User: The target is the uncharacterized protein YunG from Bacillus subtilis.

Target sequence: MEHVKYILKQSWSRHSSSKWTEECPSCGQCGVTALVIQDHFGGTIFKTRVDESWHFYNSINGVVYDFTSEQFQAPIEYQHIPSSREEAFLDTNEEQYQHLREAFSRHMNSISEET

Starting antibody Fv: VH: EVQLVESGGGLVQPGRSLRLSCTASGFTLGDYFMSWVRQAPGKGLEWVAEIKAKYEGGHTEYAESVKGRFTISRDDSKSIVYLQMNSLRTEDTALYYCTRAWFKTLTDNSTTETDPEVWGKGTTVTVSS VL: DIQMTQSPSSVSASVGDRVTITCRASQSVFFFLNWYQQKPGKAPKLLIYAADFLASGVPSRFSGSGSGTDFTLTISSLQPEDFASYFCQQAFGSPSTFGGGTKVEME

Computed backbone of the complex, before any changes:
């Protein structure tokens, strides 16, 4: 898990979300991150309500992971509502998704070659 | 209180069939991955079969050693998971556990353990002539 | 199937010893690796999940590390209640598979 979190932190940029900053790399990244994580590890995209928006995250082999939870100042309530790629994609766009997917794949390959 | 109670084990001859039942209480069965894990006397653990939660389509998976002979299924209305075991062999002799996969939310700032993994006490299957 | 090779198969140790158990996967399982403890006549108990997270109620003397193919369970100072069998399990591939187990015995 620590390796995936590290890879994500290296992969997030203002090209994967306009809300990205050095102080909050995961800000605005939940939809695009859920898509890329599902690409690599499979599983289901979940959603929960945070204020007026949907927050997206992943279930992989029955375990729920929220890799973008650091964007929140306090713990949020997880409703574990099943969602879809189509719904998560409404939270992002093709350009942002392609940027994160490419960056994540590049960093994943670098880690694998070190084993 | 979450509980899993296995039943249906016994002594059977090779080539015969048995159906194990796992009665679940205290949770909604279809929301979880459910599995059968077996342990031969004095041996380690062997995963046997899994049925995925409804949100992943309820698909089934099997260990190679039982594929084509065993079938996992569930009845969500009765809260029962089944293991149909056909063409039993002596190497199928084991204590069979029913398990509910843990359901956790892992976050950057904390781990919340909402639904822990649950094991039954097991039911013994002995395949012998 | 992803094969899990666990070593050693047994270890004799005394209270207070540091015990290290290793598990190797035949292909990458990333961080999807669990550790279980099993005492005689009891069902297995989850100790570690996602390679390095302690399950609720597990003492801090237990720790897990590793990713990819090589994983380690460490008991920093063995206690009398820690004499048991330990199993790794990969939860990435289908089917899920267990290591062969390590029996930790009193010397």
């Amino acid at each position: 898990m620590e390796h995936v979190k590290y890879i994500l932190k290296q992969s997030w940029s203002r090209h994967s979300s306009s809300k990205w900053t050095e102080e909050c790399p995961s800000c605005g990244q939940c939809g695009v991150t859920a898509l890329v994580i599902q690409d690599h590890f499979g599983g289901t995209i979940f959603k929960t309500r945070v204020d007026e928006s949907w927050h997206f995250y992943n279930s992989i082999n029955g375990v729920v992971y929220d890799f973008t939870s650091e964007q929140f100042q306090a713990p949020i309530e997880y409703q574990h509502i099943p969602s879809s790629r189509e719904e998560a994609f409404l939270d992002t766009n093709e350009e942002q998704y392609q940027h994160l997917r490419e960056a994540f794949s590049r960093h994943m390959n670098s880690i694998s070659e070190e084993t | 209180e979450v509980q899993l109670v296995e039943s249906g084990g016994g002594l059977v001859q090779p080539g015969r069939s048995l159906r194990l039942s796992c009665t679940a209480s205290g949770f909604t069965l279809g929301d979880y991955f459910m599995s059968w894990v077996r342990q031969a006397p004095g041996k380690g653990l062997e995963w046997v079969a899994e049925i995925k939660a409804k949100y992943e389509g309820g698909h089934t998976e099997y260990a190679e050693s039982v594929k084509g002979r065993f079938t996992i299924s569930r009845d969500d209305s009765k809260s029962i998971v089944y293991l149909q075991m056909n063409s039993l062999r002596t190497e199928d002799t084991a204590l069979y556990y029913c398990t509910r996969a843990w359901f956790k939310t892992l976050t950057d700032n904390s781990t919340t353990e909402t639904d822990p993994e649950v094991w039954g006490k097991g039911t013994t299957v002995t395949v012998s002539s | 199937d992803i094969q899990m090779t666990q070593s050693p198969s047994s270890v004799s140790a005394s209270v207070g010893d540091r015990v290290t158990i290793t598990c190797r996967a035949s292909q990458s399982v990333f961080f999807f690796l669990n550790w279980y403890q099993q005492k005689p006549g009891k069902a297995p108990k989850l100790l570690i999940y996602a390679a390095d997270f302690l399950a609720s109620g597990v003492p801090s003397r237990f720790s897990g590390s590793g990713s990819g193919t090589d994983f380690t369970l460490t008991i920093s100072s063995l206690q009398p209640e820690d004499f048991a069998s330990y199993f790794c399990q990969q939860a990435f591939g289908s089917p899920s598979t267990f290591g062969g187990g390590t029996k930790v015995e009193m010397e």

Reply: All structures and outcomes here are computed predictions of the interface, not measurements.

User: Numbering each chain sequentially, with H: and L: for the antibody's heavy and light chains and no prefix for the target, what does H:K104L/L:F30V/L:F92H do?

Reply: Predicted binding stays about the same, so the start remains the working design. In CDR-H3, H:Leu104 keeps the backbone hydrogen bond to target Val64. The smaller L:Val30 still meets Phe41 but no longer reaches Met108, while L:His92 gives up the old ring's contact with Phe41 and only grazes Asn61. New CDR-H3 contacts with Gly62, Pro75 and Tyr78 may offset these losses.

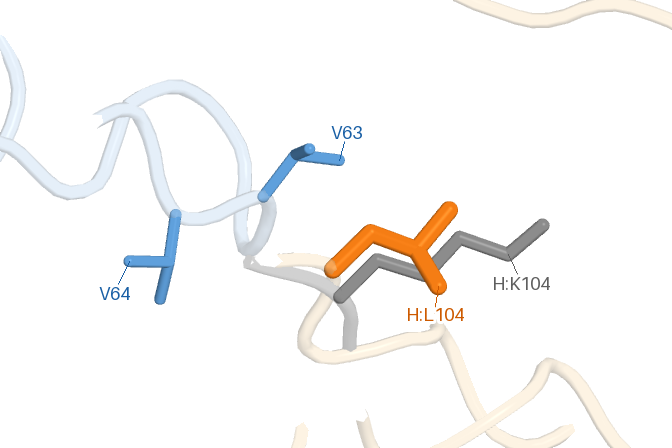
H:K104L beside target Val63 and Val64, with the old side chain gray, the new one orange and target residues blue. The close-ups each come from a single predicted structure, whose polar contacts are dashed; the text counts only contacts that most of the models share.

User: What about H:E56D?

Reply: It makes little difference in silico and is not kept. In CDR-H2, H:Glu56 lies against Gly43 and Thr44 and hydrogen-bonds to the latter. Aspartate, one carbon shorter, retains only the packing with Thr44, which suggests that the bond is dispensable.

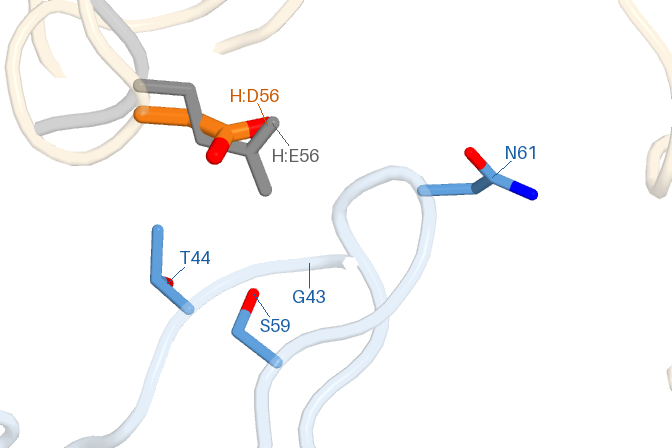
H:E56D with target Gly43, Thr44, Ser59 and Asn61.

User: How does L:S96H fare?

Reply: It brings a slight predicted gain and joins the working design. In CDR-L3, L:Ser96 has no steady contact with the target, whereas histidine just reaches Asn61. A longer polar side chain may suit that amide, though so faint a contact is a weak explanation.

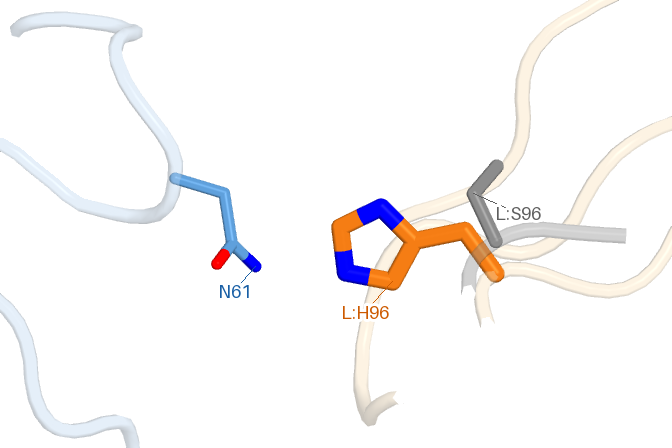
L:S96H with target Asn61.

User: And H:E56D on this background?

Reply: The prediction is again essentially level, and H:Glu56 stays. This time aspartate holds a hydrogen bond to Thr44, but loses glutamate's additional bond to that residue's backbone and its packing with Gly43 and Thr44. Either acid seems acceptable here.

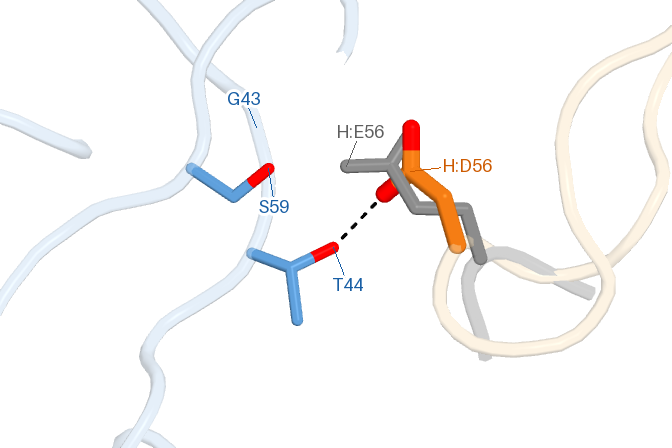
H:E56D with target Gly43, Thr44 and Ser59.

User: What happens with H:L106I?

Reply: Modelled binding hardly moves, so the working design keeps leucine. Both isomers nestle against Met1, Val63 and Tyr65, and both pair their backbone with those of Val64 and Asp66. This hydrophobic patch apparently accepts a branch at either point on the side chain.

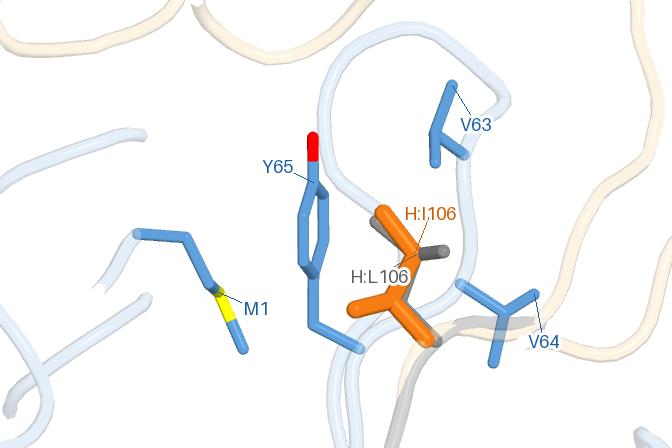
H:L106I with target Met1, Val63, Val64 and Tyr65.

User: What does H:D108T do?

Reply: It performs about equally in silico and is set aside. H:Asp108 contacts Lys5, Ser69 and Glu70, making several hydrogen bonds but placing its negative charge near that of Glu70. With threonine the pose shifts, and the residue only brushes Ile76, Glu77 and Tyr78. Relief from repulsion may balance the lost bonds.

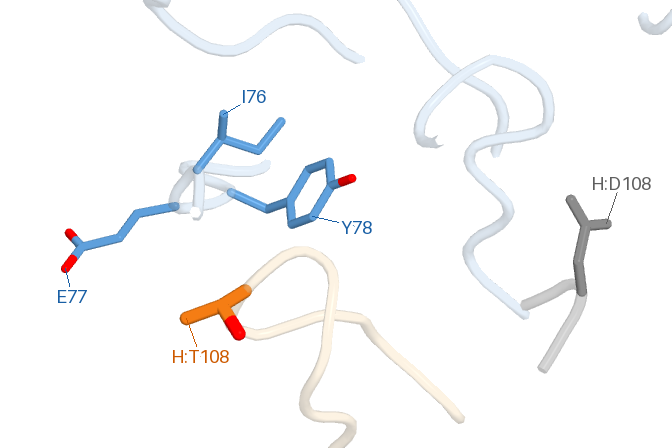
H:D108T with target Ile76, Glu77 and Tyr78, the old binder overlaid on the new pose.

User: How about L:H96L?

Reply: This replacement is predicted to diminish binding slightly, so histidine stays. Leucine loses the light touch on Asn61, and its side chain cannot hydrogen-bond to an amide. That fits a modest preference for histidine, although H:Glu56 also loses contacts with Gly43 and Thr44, so the cause may not be local.

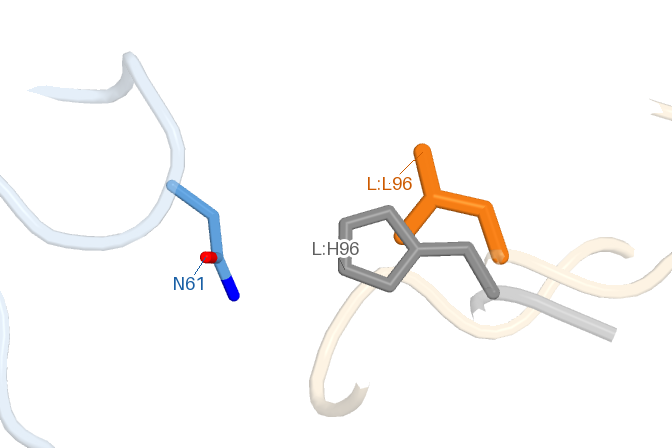
L:H96L with target Asn61.

User: What comes of H:K104V?

Reply: It is predicted to boost binding and is carried forward. The only steady contact of H:Lys104 is its backbone hydrogen bond with Val64. Valine keeps this and adds packing against Val63. Compact and beta-branched, valine favors an extended backbone, so it plausibly suits a stretch of CDR-H3 that pairs with a target strand.

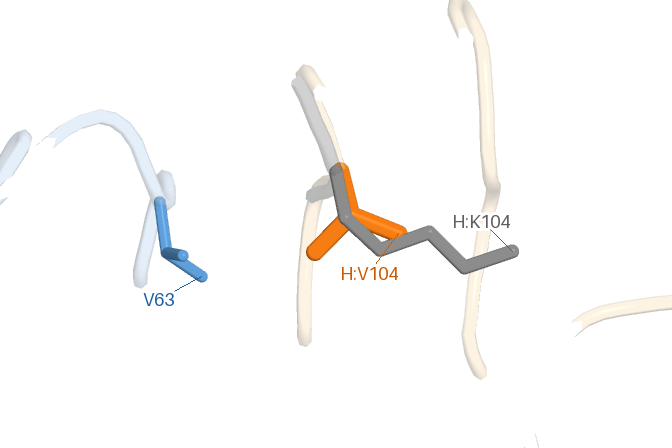
H:K104V with target Val63.

User: What about H:T105Y/L:F31I/L:H96I?

Reply: The result is a large predicted loss, and none of the three is kept. H:Tyr105 still lies against Val64, Tyr78 and His80 but lacks threonine's hydrogen bond to His80. In CDR-L1, L:Phe31 spans Met1, Val4 and Tyr65, whereas isoleucine reaches only Met1. L:Ile96 loses the touch on Asn61. Removing the broad ring of L:Phe31 is a plausible cause, but this round cannot separate the replacements.

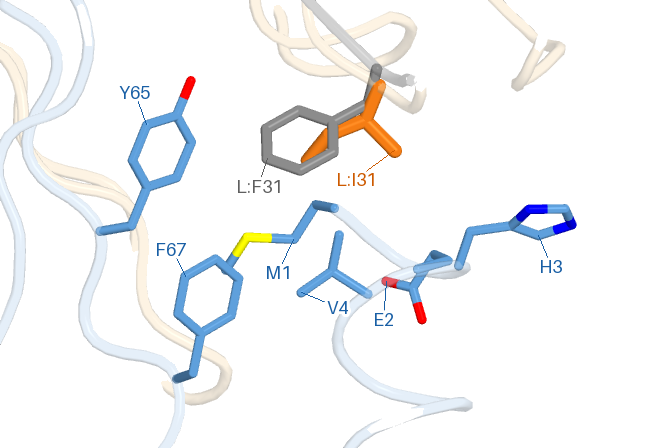
L:F31I with target Met1, Glu2, His3, Val4, Tyr65 and Phe67.

User: And H:T105V/H:S110N/L:F32L?

Reply: Together they leave computed binding about where it is, and the working design stands. Lacking threonine's hydroxyl, H:Val105 touches His80 without a hydrogen bond, and it also loses Val64 and Tyr78. Neither H:Ser110 nor H:Asn110 has a steady partner. L:Leu32 keeps Phe41 and Ile60 but loses Tyr65. A new backbone bond between H:Val104 and Gly62 may help compensate.

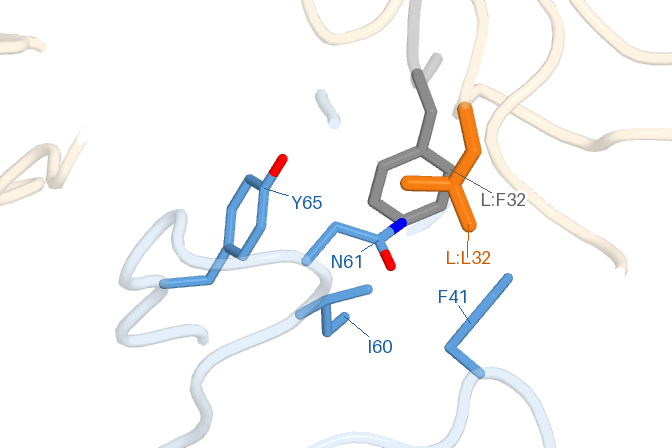
L:F32L with target Phe41, Ile60, Asn61 and Tyr65.

User: How does H:T105Q compare?

Reply: It underperforms in silico and is dropped. Of threonine's partners, Val64, Tyr78 and His80, glutamine retains only Tyr78, and neighboring H:Val104 loses its backbone bond to Val64. A long side chain with a polar tip may fit this largely aromatic and hydrophobic surface poorly, disturbing the strand pairing.

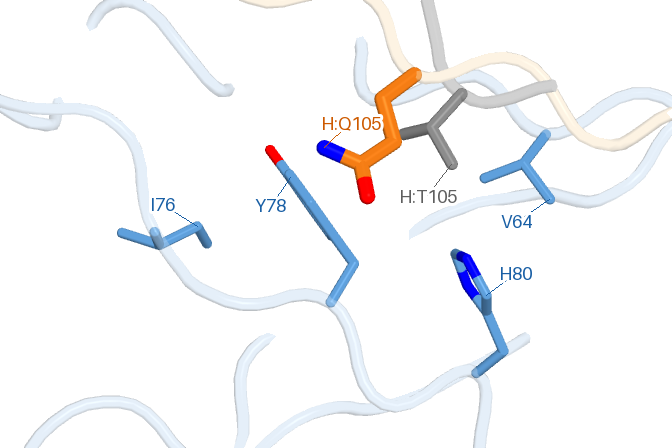
H:T105Q with target Val64, Ile76, Tyr78 and His80.

User: What does H:T105W give?

Reply: There is no appreciable predicted change, so threonine remains. Tryptophan covers Val64 and Tyr78 but loses both the packing and the hydrogen bond with His80. The site evidently has room for bulk, and the indole's nonpolar surface may make up for the missing bond.

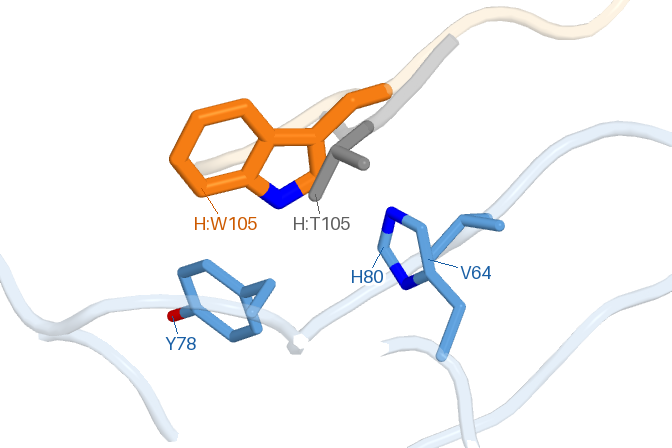
H:T105W with target Val64, Tyr78 and His80.

User: What about H:D108V?

Reply: It roughly ties with the working design in silico and is not adopted. Valine keeps the backbone bond to Ser69, adds one to Lys5, and rests against Lys5, Phe67 and Glu70. Aspartate's other hydrogen bonds to Ser69 and Glu70 disappear, but so does its like charge beside Glu70. As with threonine, these effects may cancel.

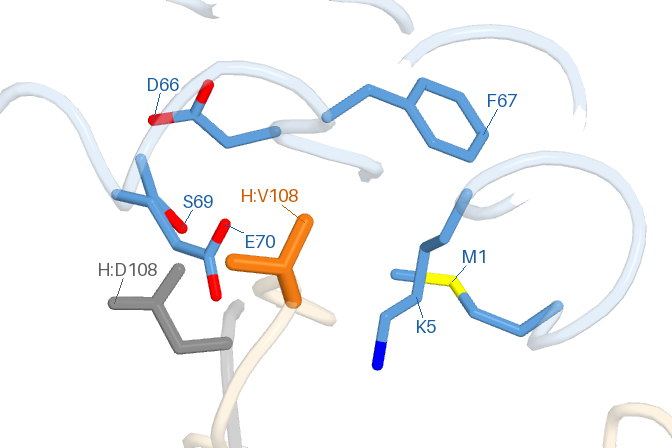
H:D108V with target Met1, Lys5, Asp66, Phe67, Ser69 and Glu70.

User: And H:T105M?

Reply: Expected binding is much the same, and threonine stays. Methionine gives up His80, keeps Val64 and Tyr78, and extends to Tyr57 and Asp66. Like tryptophan and unlike glutamine, it seems to offer enough nonpolar contact to replace the hydrogen bond.

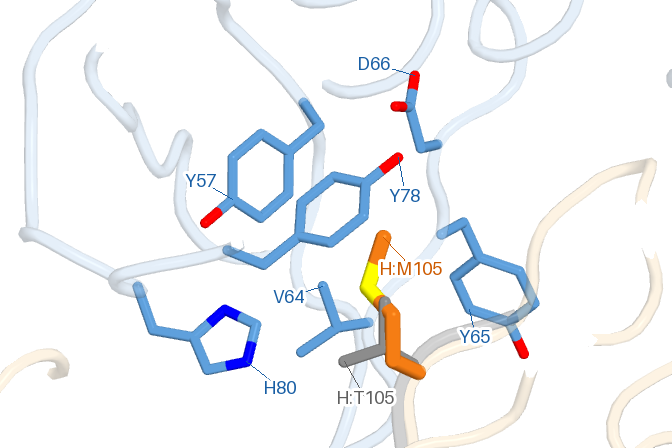
H:T105M with target Tyr57, Val64, Tyr65, Asp66, Tyr78 and His80.

User: How does H:L106M fare?

Reply: It comes out about even in the prediction and is not kept. The contacts nevertheless rearrange: leucine's packing with Met1 and Val63 and its backbone bonds to Val64 and Asp66 are gone. Methionine lies along Val64, Tyr65, Asp66 and Tyr78, with its backbone bonded to His80. New backbone bonds from H:Val104 to Gly62 and H:Thr107 to Tyr78 suggest that the loop finds a comparable alternative seating.

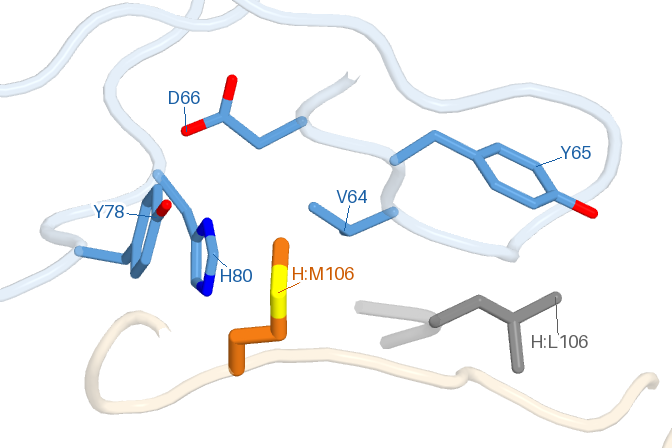
H:L106M with target Val64, Tyr65, Asp66, Tyr78 and His80, the old binder overlaid on the new pose.

User: What happens with H:E56D/H:W102P/H:L106I?

Reply: The combination outperforms the working design by a wide margin in silico, and all three are carried forward. H:Asp56 rests against Thr44, in place of glutamate's hydrogen bond there and its contact with Gly43. H:Pro102 only skims Gly62, whereas tryptophan leans on Val63. H:Ile106 reproduces leucine's contacts. Elsewhere, H:Phe103 loses Phe46 and H:Val104 loses Val63.

The contacts therefore do not explain the gain. Proline restricts the backbone and might hold CDR-H3 in a suitable shape. The other two replacements are neutral alone on earlier backgrounds, but proline is never tested alone, so the credit belongs to the set.

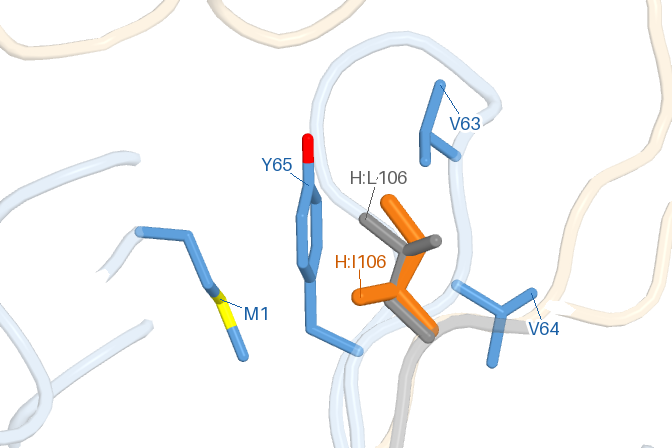
H:L106I with target Met1, Val63, Val64 and Tyr65.

User: What does H:V104F do?

Reply: It is predicted to diminish binding sharply, so valine stays. Phenylalanine preserves the backbone bond to Val64 and even restores packing with Val63, so the contacts alone do not account for the loss. Perhaps the bulky ring strains the loop. Simply touching Val63 appears insufficient, and valine's advantage may lie in its size and backbone preference.

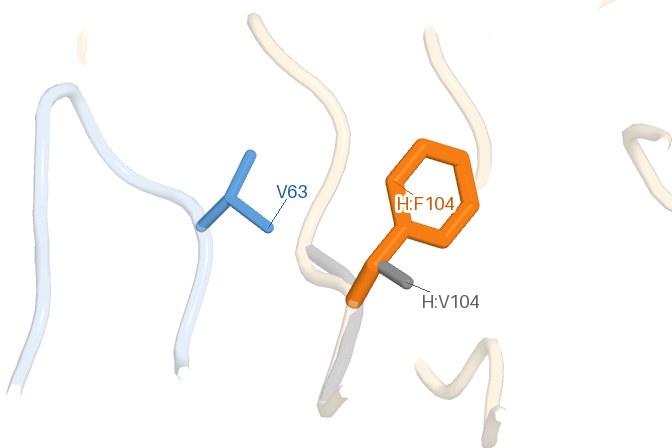
H:V104F with target Val63.

User: How about H:F33Q/H:V104I/L:F31Y?

Reply: A large predicted loss follows, and the working design is unchanged. In CDR-H1, H:Phe33 covers Asn61 and Gly62, while glutamine scarcely reaches Asn61. H:Ile104 keeps the Val64 backbone bond and adds contact with Val63. L:Tyr31 retains Val4 but leaves Met1 and Tyr65, hydrogen-bonding to His3 instead. The new polar bonds may be poor compensation for the lost aromatic packing, though no single replacement can be blamed.

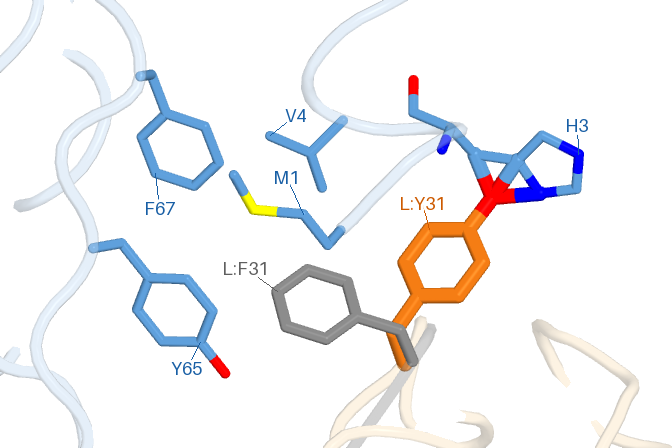
L:F31Y with target Met1, His3, Val4, Tyr65 and Phe67.

User: Which design ranks highest overall?

Reply: The one carrying H:E56D/H:W102P/H:K104V/H:L106I/L:S96H. It far outperforms the start in silico, and its interface is predicted with confidence.

Its sequence: VH: EVQLVESGGGLVQPGRSLRLSCTASGFTLGDYFMSWVRQAPGKGLEWVAEIKAKYDGGHTEYAESVKGRFTISRDDSKSIVYLQMNSLRTEDTALYYCTRAPFVTITDNSTTETDPEVWGKGTTVTVSS VL: DIQMTQSPSSVSASVGDRVTITCRASQSVFFFLNWYQQKPGKAPKLLIYAADFLASGVPSRFSGSGSGTDFTLTISSLQPEDFASYFCQQAFGSPHTFGGGTKVEME

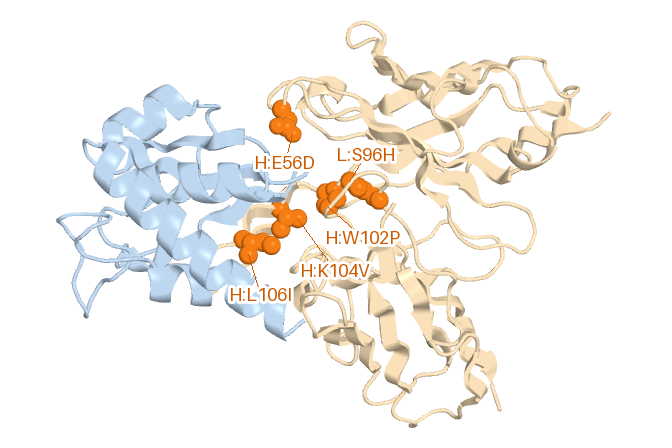
The final complex, with the target pale blue, the binder pale orange and side chains that differ from the start as orange spheres.

User: What does this target want from a binder?

Reply: The predictions favor a CDR-H3 running alongside the target strand from Val63 to Asp66, with backbone bonds from H:Val104 and H:Ile106. They prefer compact valine at H:104 and accept leucine or isoleucine at H:106 against Met1, Val63 and Tyr65. Between them, H:Thr105 meets Val64, Tyr78 and His80, with methionine or tryptophan doing about as well. H:Pro102 is favored in company with H:Asp56 and H:Ile106.

Around this core, the best model places aromatic rings on the target: H:Phe33 on Asn61 and Gly62, H:Tyr55 on Phe46, H:Phe103 on Val64 and His80, L:Phe31 on Met1, Val4 and Tyr65, and L:Phe30, L:Phe32 and L:Phe92 around Phe41. Histidine has a slight edge at L:96, while H:56 tolerates either acid and H:108 need not be charged.

The predictions argue against phenylalanine at H:104, glutamine at H:105 and, mildly, leucine at L:96. They also suggest caution in replacing L:Phe31 or H:Phe33, although that evidence comes only from combined replacements.